# Fitting a minibinder to a mixed polar and nonpolar patch on arginase

This site on arginase posed a problem of mixed chemistry: exposed isoleucine, proline and phenylalanine side chains lay among acidic and other polar groups. A binder had to cover the greasy parts without cutting the polar ones off from hydrogen-bonding partners.

Target sequence: MKENGQTKSIQIIGVPVDLGASRRGTDGGVSAVRIAGLGEKLTKMGYTVTDEVDVAVPSKESRPKETTGNMRFRSEILQVCQDLAVVTKEALNKGNLPLIIGGDHSLAIGSISGIADYFQEKGGELGLVWFDAHADMNIPGISPSGNIHGMPLSHLLGYGDKEFTGILSVNPKIKPENVVLVGVRDIDEKEKELIKQSGIKVYSMRDIDELGMSRVSDEILEIVTKGTVGFHVSFDVDGCDPEVMPGSGTLVPGGVTYREAHLLLEKCAETGLMTSMDLVELNPFLDKGNISAERAVSLVLSAFGQSVL

Starting minibinder, 71 residues: MRRRPKIRIYYNRGDDDYRRERLDFVRRLAEYYGLDVEMIPRDDLDFDDDEFRRYFHSLLDEIYQLVKAQR

Computed backbone of the complex, before any changes:
Amino acid sequence: MKENGQTKSIQIIGVPVDLGASRRGTDGGVSAVRIAGLGEKLTKMGYTVTDEVDVAVPSKESRPKETTGNMRFRSEILQVCQDLAVVTKEALNKGNLPLIIGGDHSLAIGSISGIADYFQEKGGELGLVWFDAHADMNIPGISPSGNIHGMPLSHLLGYGDKEFTGILSVNPKIKPENVVLVGVRDIDEKEKELIKQSGIKVYSMRDIDELGMSRVSDEILEIVTKGTVGFHVSFDVDGCDPEVMPGSGTLVPGGVTYREAHLLLEKCAETGLMTSMDLVELNPFLDKGNISAERAVSLVLSAFGQSVL
Amino acid sequence: MRRRPKIRIYYNRGDDDYRRERLDFVRRLAEYYGLDVEMIPRDDLDFDDDEFRRYFHSLLDEIYQLVKAQR
Repeated sequence: MKENGQTKSIQIIGVPVDLGASRRGTDGGVSAVRIAGLGEKLTKMGYTVTDEVDVAVPSKESRPKETTGNMRFRSEILQVCQDLAVVTKEALNKGNLPLIIGGDHSLAIGSISGIADYFQEKGGELGLVWFDAHADMNIPGISPSGNIHGMPLSHLLGYGDKEFTGILSVNPKIKPENVVLVGVRDIDEKEKELIKQSGIKVYSMRDIDELGMSRVSDEILEIVTKGTVGFHVSFDVDGCDPEVMPGSGTLVPGGVTYREAHLLLEKCAETGLMTSMDLVELNPFLDKGNISAERAVSLVLSAFGQSVL
Repeated sequence: MRRRPKIRIYYNRGDDDYRRERLDFVRRLAEYYGLDVEMIPRDDLDFDDDEFRRYFHSLLDEIYQLVKAQR
């Protein structure tokens, strides 16, 4: 972006993992987003964009059986997250902004481990915007399904499985006072207790209705930038209303509007402090054509500073 | 001239539901972007899972390149 200098480098990191969810198909989201023109459109905005080899994901055929610890596909997802943590940290070491495209939300344990470790080595704290219809605060033994895509935020806060919380030795990856969960409207009952214990800030759809997204966004950004080096945005497309993002396996009615999502992301860009971003949970097998992928790309452009004027 | 770029999708009529769904997805995606799609049965194709995965991704890459060229 020209406001921040001559060249700003984005590294697109594809993570075609769909093992974290019962509804398979988010592995196709990586290709759907690329075909919608993510890299080309970011380049037209003035960024230098690299998009190389995807993080390897084991096939279902190599692990046909659910594994231990009340976590489905635990070993496979742990390997993906360990590899992704290294790749995201290396992207930052090279001066690139990591833009991770998935894949289900389980990948965020990996991406944010790498990013958090990078900044912790420099004495800094990372803020986190978690945009999602769900809280992703389940842990093994409480989770009704064992699906790891419902567990990433709890593990980033240091709850749950020790091999996941131990990735790159930074733990917790994010302090609870630096985290905001926004767009929430579907939370498991036992999950509510952990959310309260954690102390993270939550903006439900009711809060958005009552306060308006403009005020909610300003409050989010105050929280995630205060005392931090900047913030990561973990963007689950299912935070948007199903009429905006039909291409998701976990649709929950009454979600964030397309314009509200753009407003939040435009304000994120205006800070100049977004360090990295995940775009996750796009399931193009469930989409109408490729419209969800195209809208997701447009939303990412807003996060990187595209504006009407 | 209004010729649409073509993509050929080879499939085994004996494919399981997983493979059929993925090749149908490739077809629908290509059609969404205005490509001319030809579905060609090849019952002699006996991909193992890794070969099928590579083929599936090669088709998605082909769609990407064709769509990119139209922009």

The design met the target mainly through two helices, and each mutant was made from the running best and compared with it. All structures and binding effects here were computed, so however reasonable they look, they remain unmeasured predictions.

## 1. L60F

The predicted effect of L60F was negative. On helix 2, leucine and phenylalanine both rested against target S31, while binder Y18 gained a hydrogen bond to target E61. The contacts did not explain the loss, though a rigid ring may have fitted less comfortably beside the target's helix.

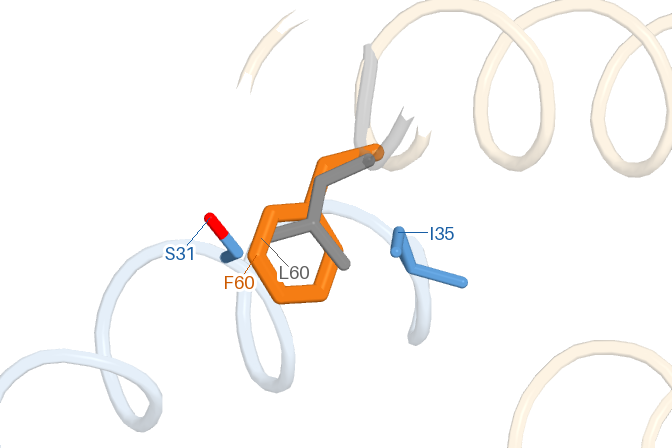
L60F beside target S31 and I35, with the old side chain in gray, the new one in orange and target residues in blue. Dashes in these pictures mark polar contacts in a single prediction; only those that persist from model to model count as bonds in the text.

## 2. K68E

K68E had an essentially neutral predicted effect. The helix 2 lysine had formed a salt bridge with target E40, and glutamate put a like charge there instead. Tolerance of this reversal suggested that the pair contributed little, as is common for ion pairs exposed to water.

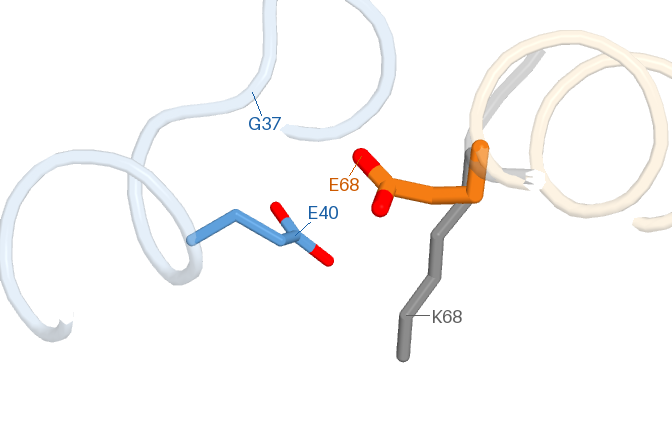
K68E with target G37 and E40.

## 3. D49Y

For D49Y, the predicted effect was neutral. The aspartate on helix 2 only grazed target E61, whereas tyrosine hydrogen-bonded to it. The new bond may simply have replaced one that the glutamate could make with water.

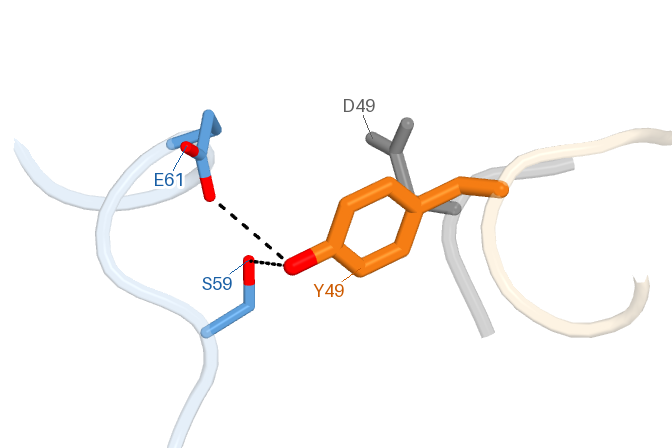
D49Y near target S59 and E61.

## 4. Y33I

Y33I had a negative predicted effect. This helix 1 tyrosine had lain against target I35 and N290 and hydrogen-bonded to N290 and E294. Isoleucine kept no lasting contact, probably because it lacked both the reach and the hydroxyl. Meanwhile, the salt bridge to target E40 passed from binder K68 to binder R71.

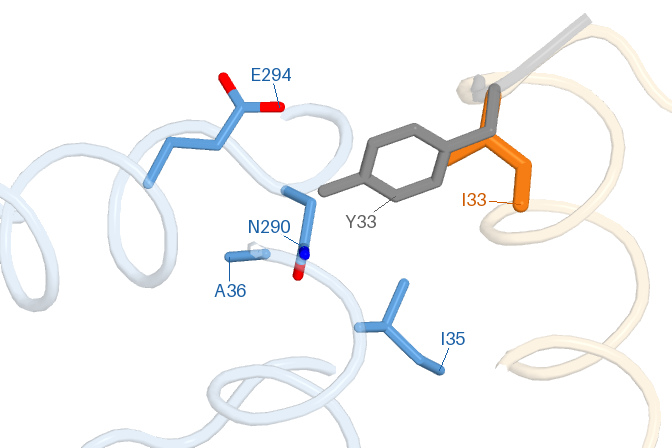
Y33I with target I35, A36, N290 and E294.

## 5. Y33R

With Y33R, the predicted effect was strongly negative. Arginine hydrogen-bonded to the backbone of target I35 but reproduced none of the tyrosine's interactions, and binder E21 lost contact with target F285. Since neither a nonpolar branch nor a long cation had served, the position appeared to need a ring and a polar tip together.

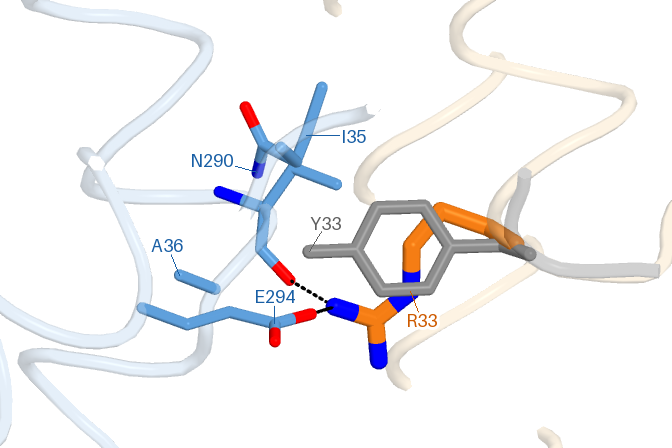
Y33R among target I35, A36, N290 and E294.

## 6. L29Y

The predicted effect of L29Y came out negative. Leucine on helix 1 had touched target N290; tyrosine hydrogen-bonded to that residue and also reached target A32, I35 and P284. Binder R71 gained a salt bridge to target E40, but binder E21 came away from target F285. The larger side chain may have nudged the helix out of position, offsetting its added contacts.

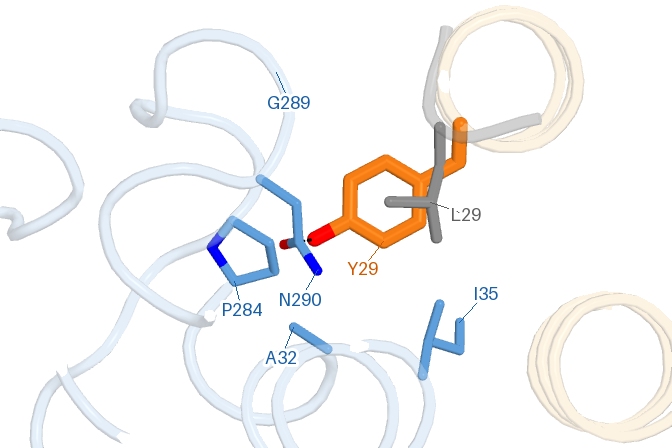
L29Y with target A32, I35, P284, G289 and N290.

## 7. R71L

R71L was neutral in its predicted effect. The binder's terminal arginine had hydrogen-bonded to the backbone of target I35, and leucine found no regular partner. A bond from a presumably mobile chain end seemed to be worth little.

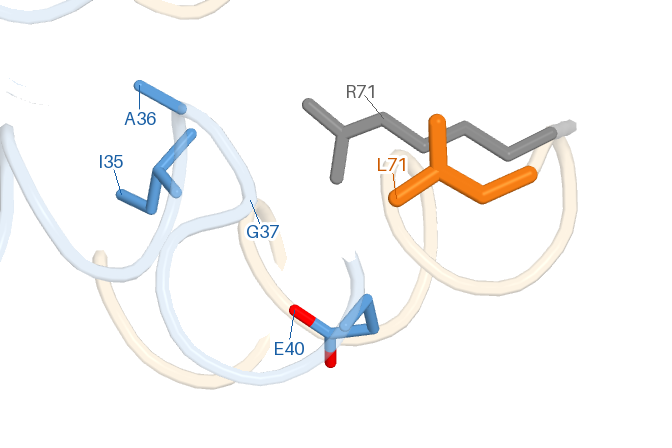
R71L near target I35, A36, G37 and E40.

## 8. R22Y

R22Y had a positive predicted effect and became the running best. The helix 1 arginine had formed salt bridges with target D18 and D27 and touched target F285. Tyrosine retained the F285 contact, lay against target R24 and D27, and hydrogen-bonded to D27. Elsewhere, binder Y18 settled against target R24, and binder R53 took up a salt bridge with target D27.

A neutral ring plausibly suited the neighboring arginine and phenylalanine better than another positive charge did, while the aspartate still had polar partners. The gain could have come from this whole rearrangement.

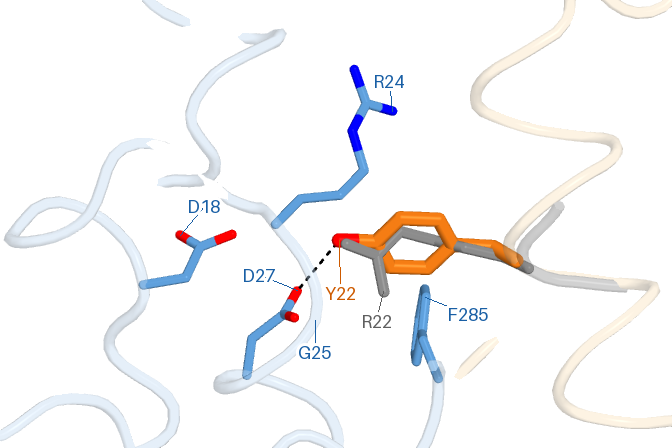
R22Y with target D18, R24, G25, D27 and F285.

## 9. Y32L

The predicted effect of Y32L was about nil, so the running best still carried R22Y alone. Leucine preserved this helix 1 position's contacts with target G289 and N290 but gave up those with E294, including a hydrogen bond. Binder R53 added a salt bridge to target D18 and closer contact with target D27. Unless those changes masked a loss, this tyrosine mattered less than its neighbor, binder Y33.

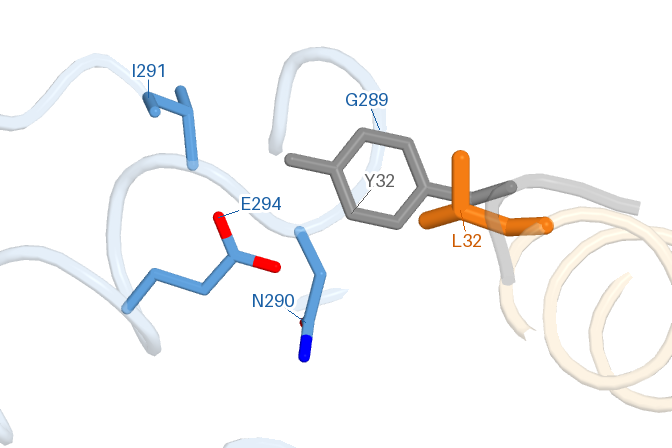
Y32L beside target G289, N290, I291 and E294.

## 10. D49P

For D49P the predicted effect was positive, and it joined R22Y in the running best. Aspartate had by now been lying against target E61. Proline contacted both E61 and S62, and binder Y18 gained a hydrogen bond to target E61.

Removing an acid beside a glutamate may have helped, but D49Y had also done that without benefit, albeit before R22Y was present. Proline's compact shape, or its ability to stiffen the start of helix 2, was therefore a likelier explanation.

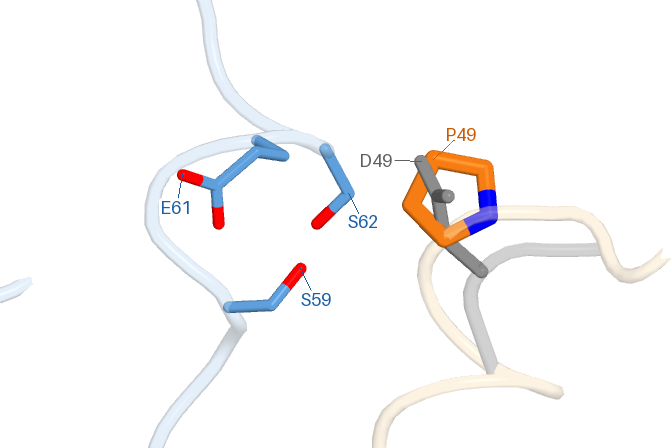
D49P with target S59, E61 and S62.

## 11. I63V

I63V gave a neutral predicted effect. Both side chains reached from helix 2 to target I35, so the slightly smaller valine apparently provided enough nonpolar cover.

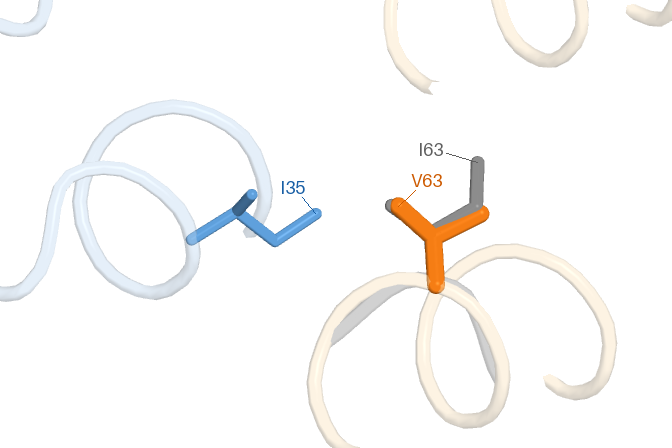
I63V next to target I35.

## 12. R53K

With R53K, the predicted effect was negligible. Lysine on helix 2 kept the salt bridge to target D27 and the contact with target S59, although it lay less snugly against D27. Binder Y18 lost its hydrogen bond to target E61. Either cation seemed able to partner the aspartate.

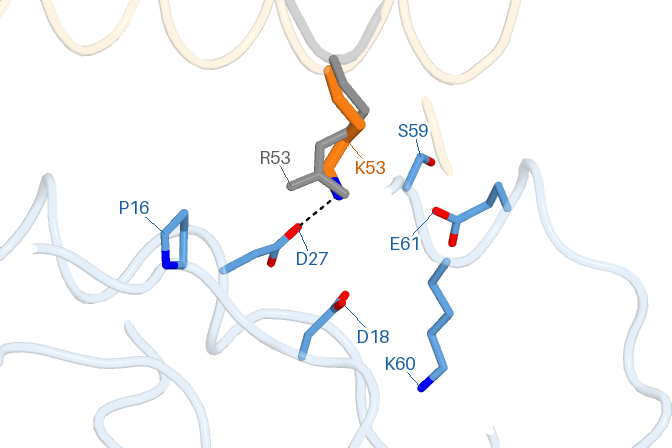
R53K with target P16, D18, D27, S59, K60 and E61.

## 13. F25L

The predicted effect of F25L was neutral. Like phenylalanine, leucine covered target P284 and F285 from helix 1, suggesting that this nonpolar patch did not require an aromatic partner. Binder F56 lost contact with target F285, and binder V67 with target I35, at no evident cost.

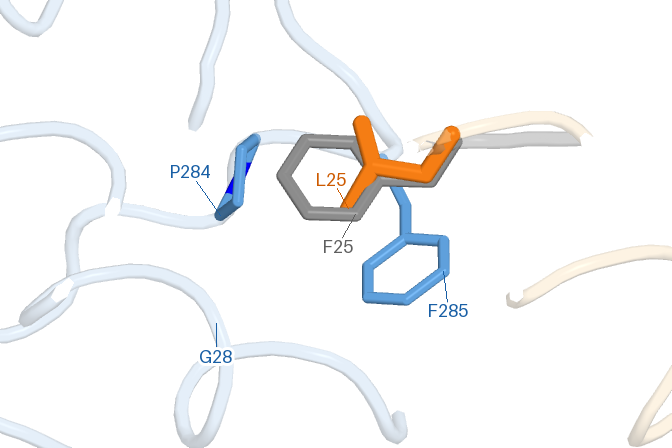
F25L near target G28, P284 and F285.

## 14. R3P

R3P had no appreciable predicted effect. Neither residue engaged the target consistently from this loop near the binder's N-terminus. The hydrogen bond between binder Y18 and target E61 disappeared, again without a penalty.

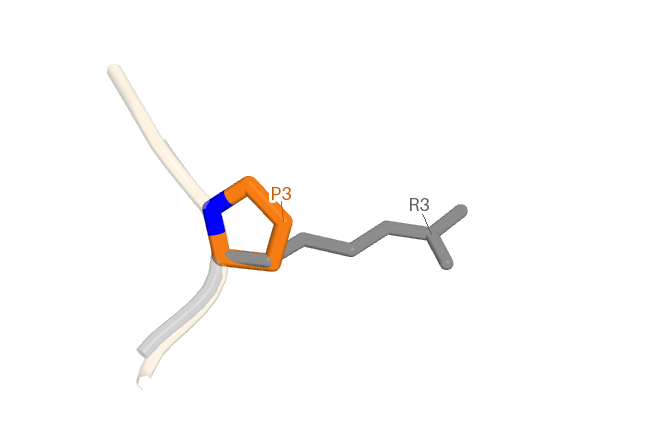
R3P, with no target residue close enough to be drawn.

## 15. D16A

For D16A, too, the predicted effect was neutral. This loop position had no persistent target partner before or after the substitution, so its charge probably mattered little. Binder Y18 once more let go of target E61.

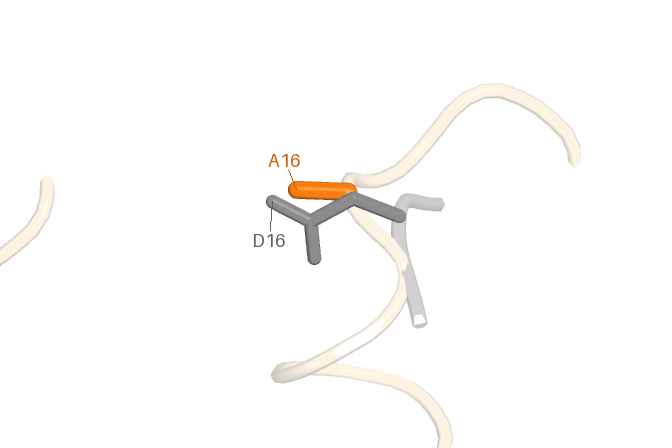
D16A, with no target residue near enough to show.

## 16. F47L

F47L proved neutral in predicted effect. Neither side chain held on to the target from this loop, but the binder's contacts around target E61 shifted: R19 moved against it and formed a salt bridge, D16 brought a like charge close, and Y18 lost its hydrogen bond. These changes may have cancelled, or each may have been minor.

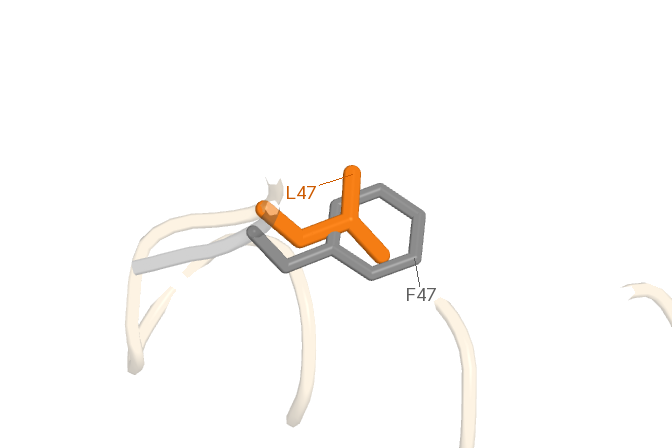
F47L, with no target residue within drawing range.

## 17. F25Y

The predicted effect of F25Y was negative. Tyrosine still covered target P284 and F285, so the contacts alone did not account for the loss. Because leucine had been tolerated at this helix 1 position, the likely cause was the added hydroxyl, which gained no hydrogen bond to the target and may have been crowded or shielded from water.

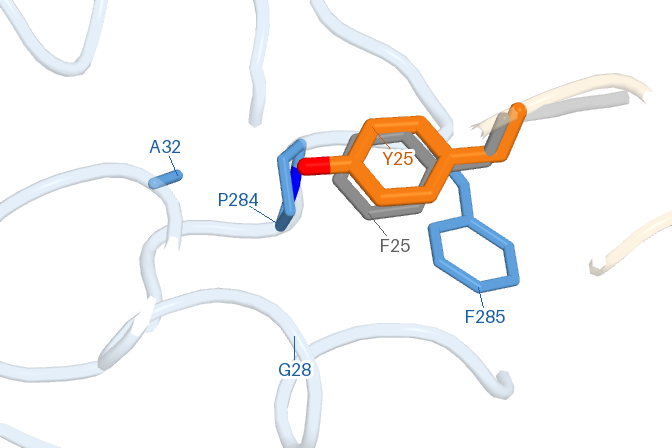
F25Y with target G28, A32, P284 and F285.

## What this target wants from a binder

The best design overall was R22Y+D49P. It was predicted to bind better than the starting design, and its interface was modelled with confidence.

Final sequence: MRRRPKIRIYYNRGDDDYRREYLDFVRRLAEYYGLDVEMIPRDDLDFDPDEFRRYFHSLLDEIYQLVKAQR

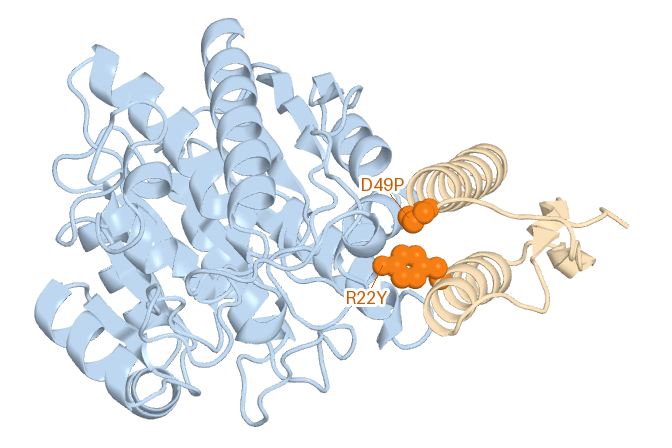
The final complex, with the target in pale blue, the binder in pale orange and the side chains that differ from the start as orange spheres.

On helix 1, the predictions favored tyrosine at binder position 33, bridging target I35, N290 and E294, and at position 22, between target R24, D27 and F285. Position 25 called for a purely nonpolar side chain, phenylalanine or leucine, over target P284 and F285. Leucine was preferred to tyrosine at 29, while either served at 32.

On helix 2, they favored proline at binder position 49 beside target E61 and S62, and leucine over phenylalanine at 60 against target S31. Arginine or lysine at 53 suited target D27, and isoleucine or valine at 63 suited target I35. Binder Y64 also contacted target R34, I35 and E40, but its importance went untested.

The predictions argued against replacing binder Y33, especially with arginine, enlarging L29 or L60 to an aromatic residue, and adding a hydroxyl at position 25. They were largely indifferent to the substitutions tried at binder positions 68 and 71 and in the other loops, and an extra contact was not in itself a sign of better predicted binding.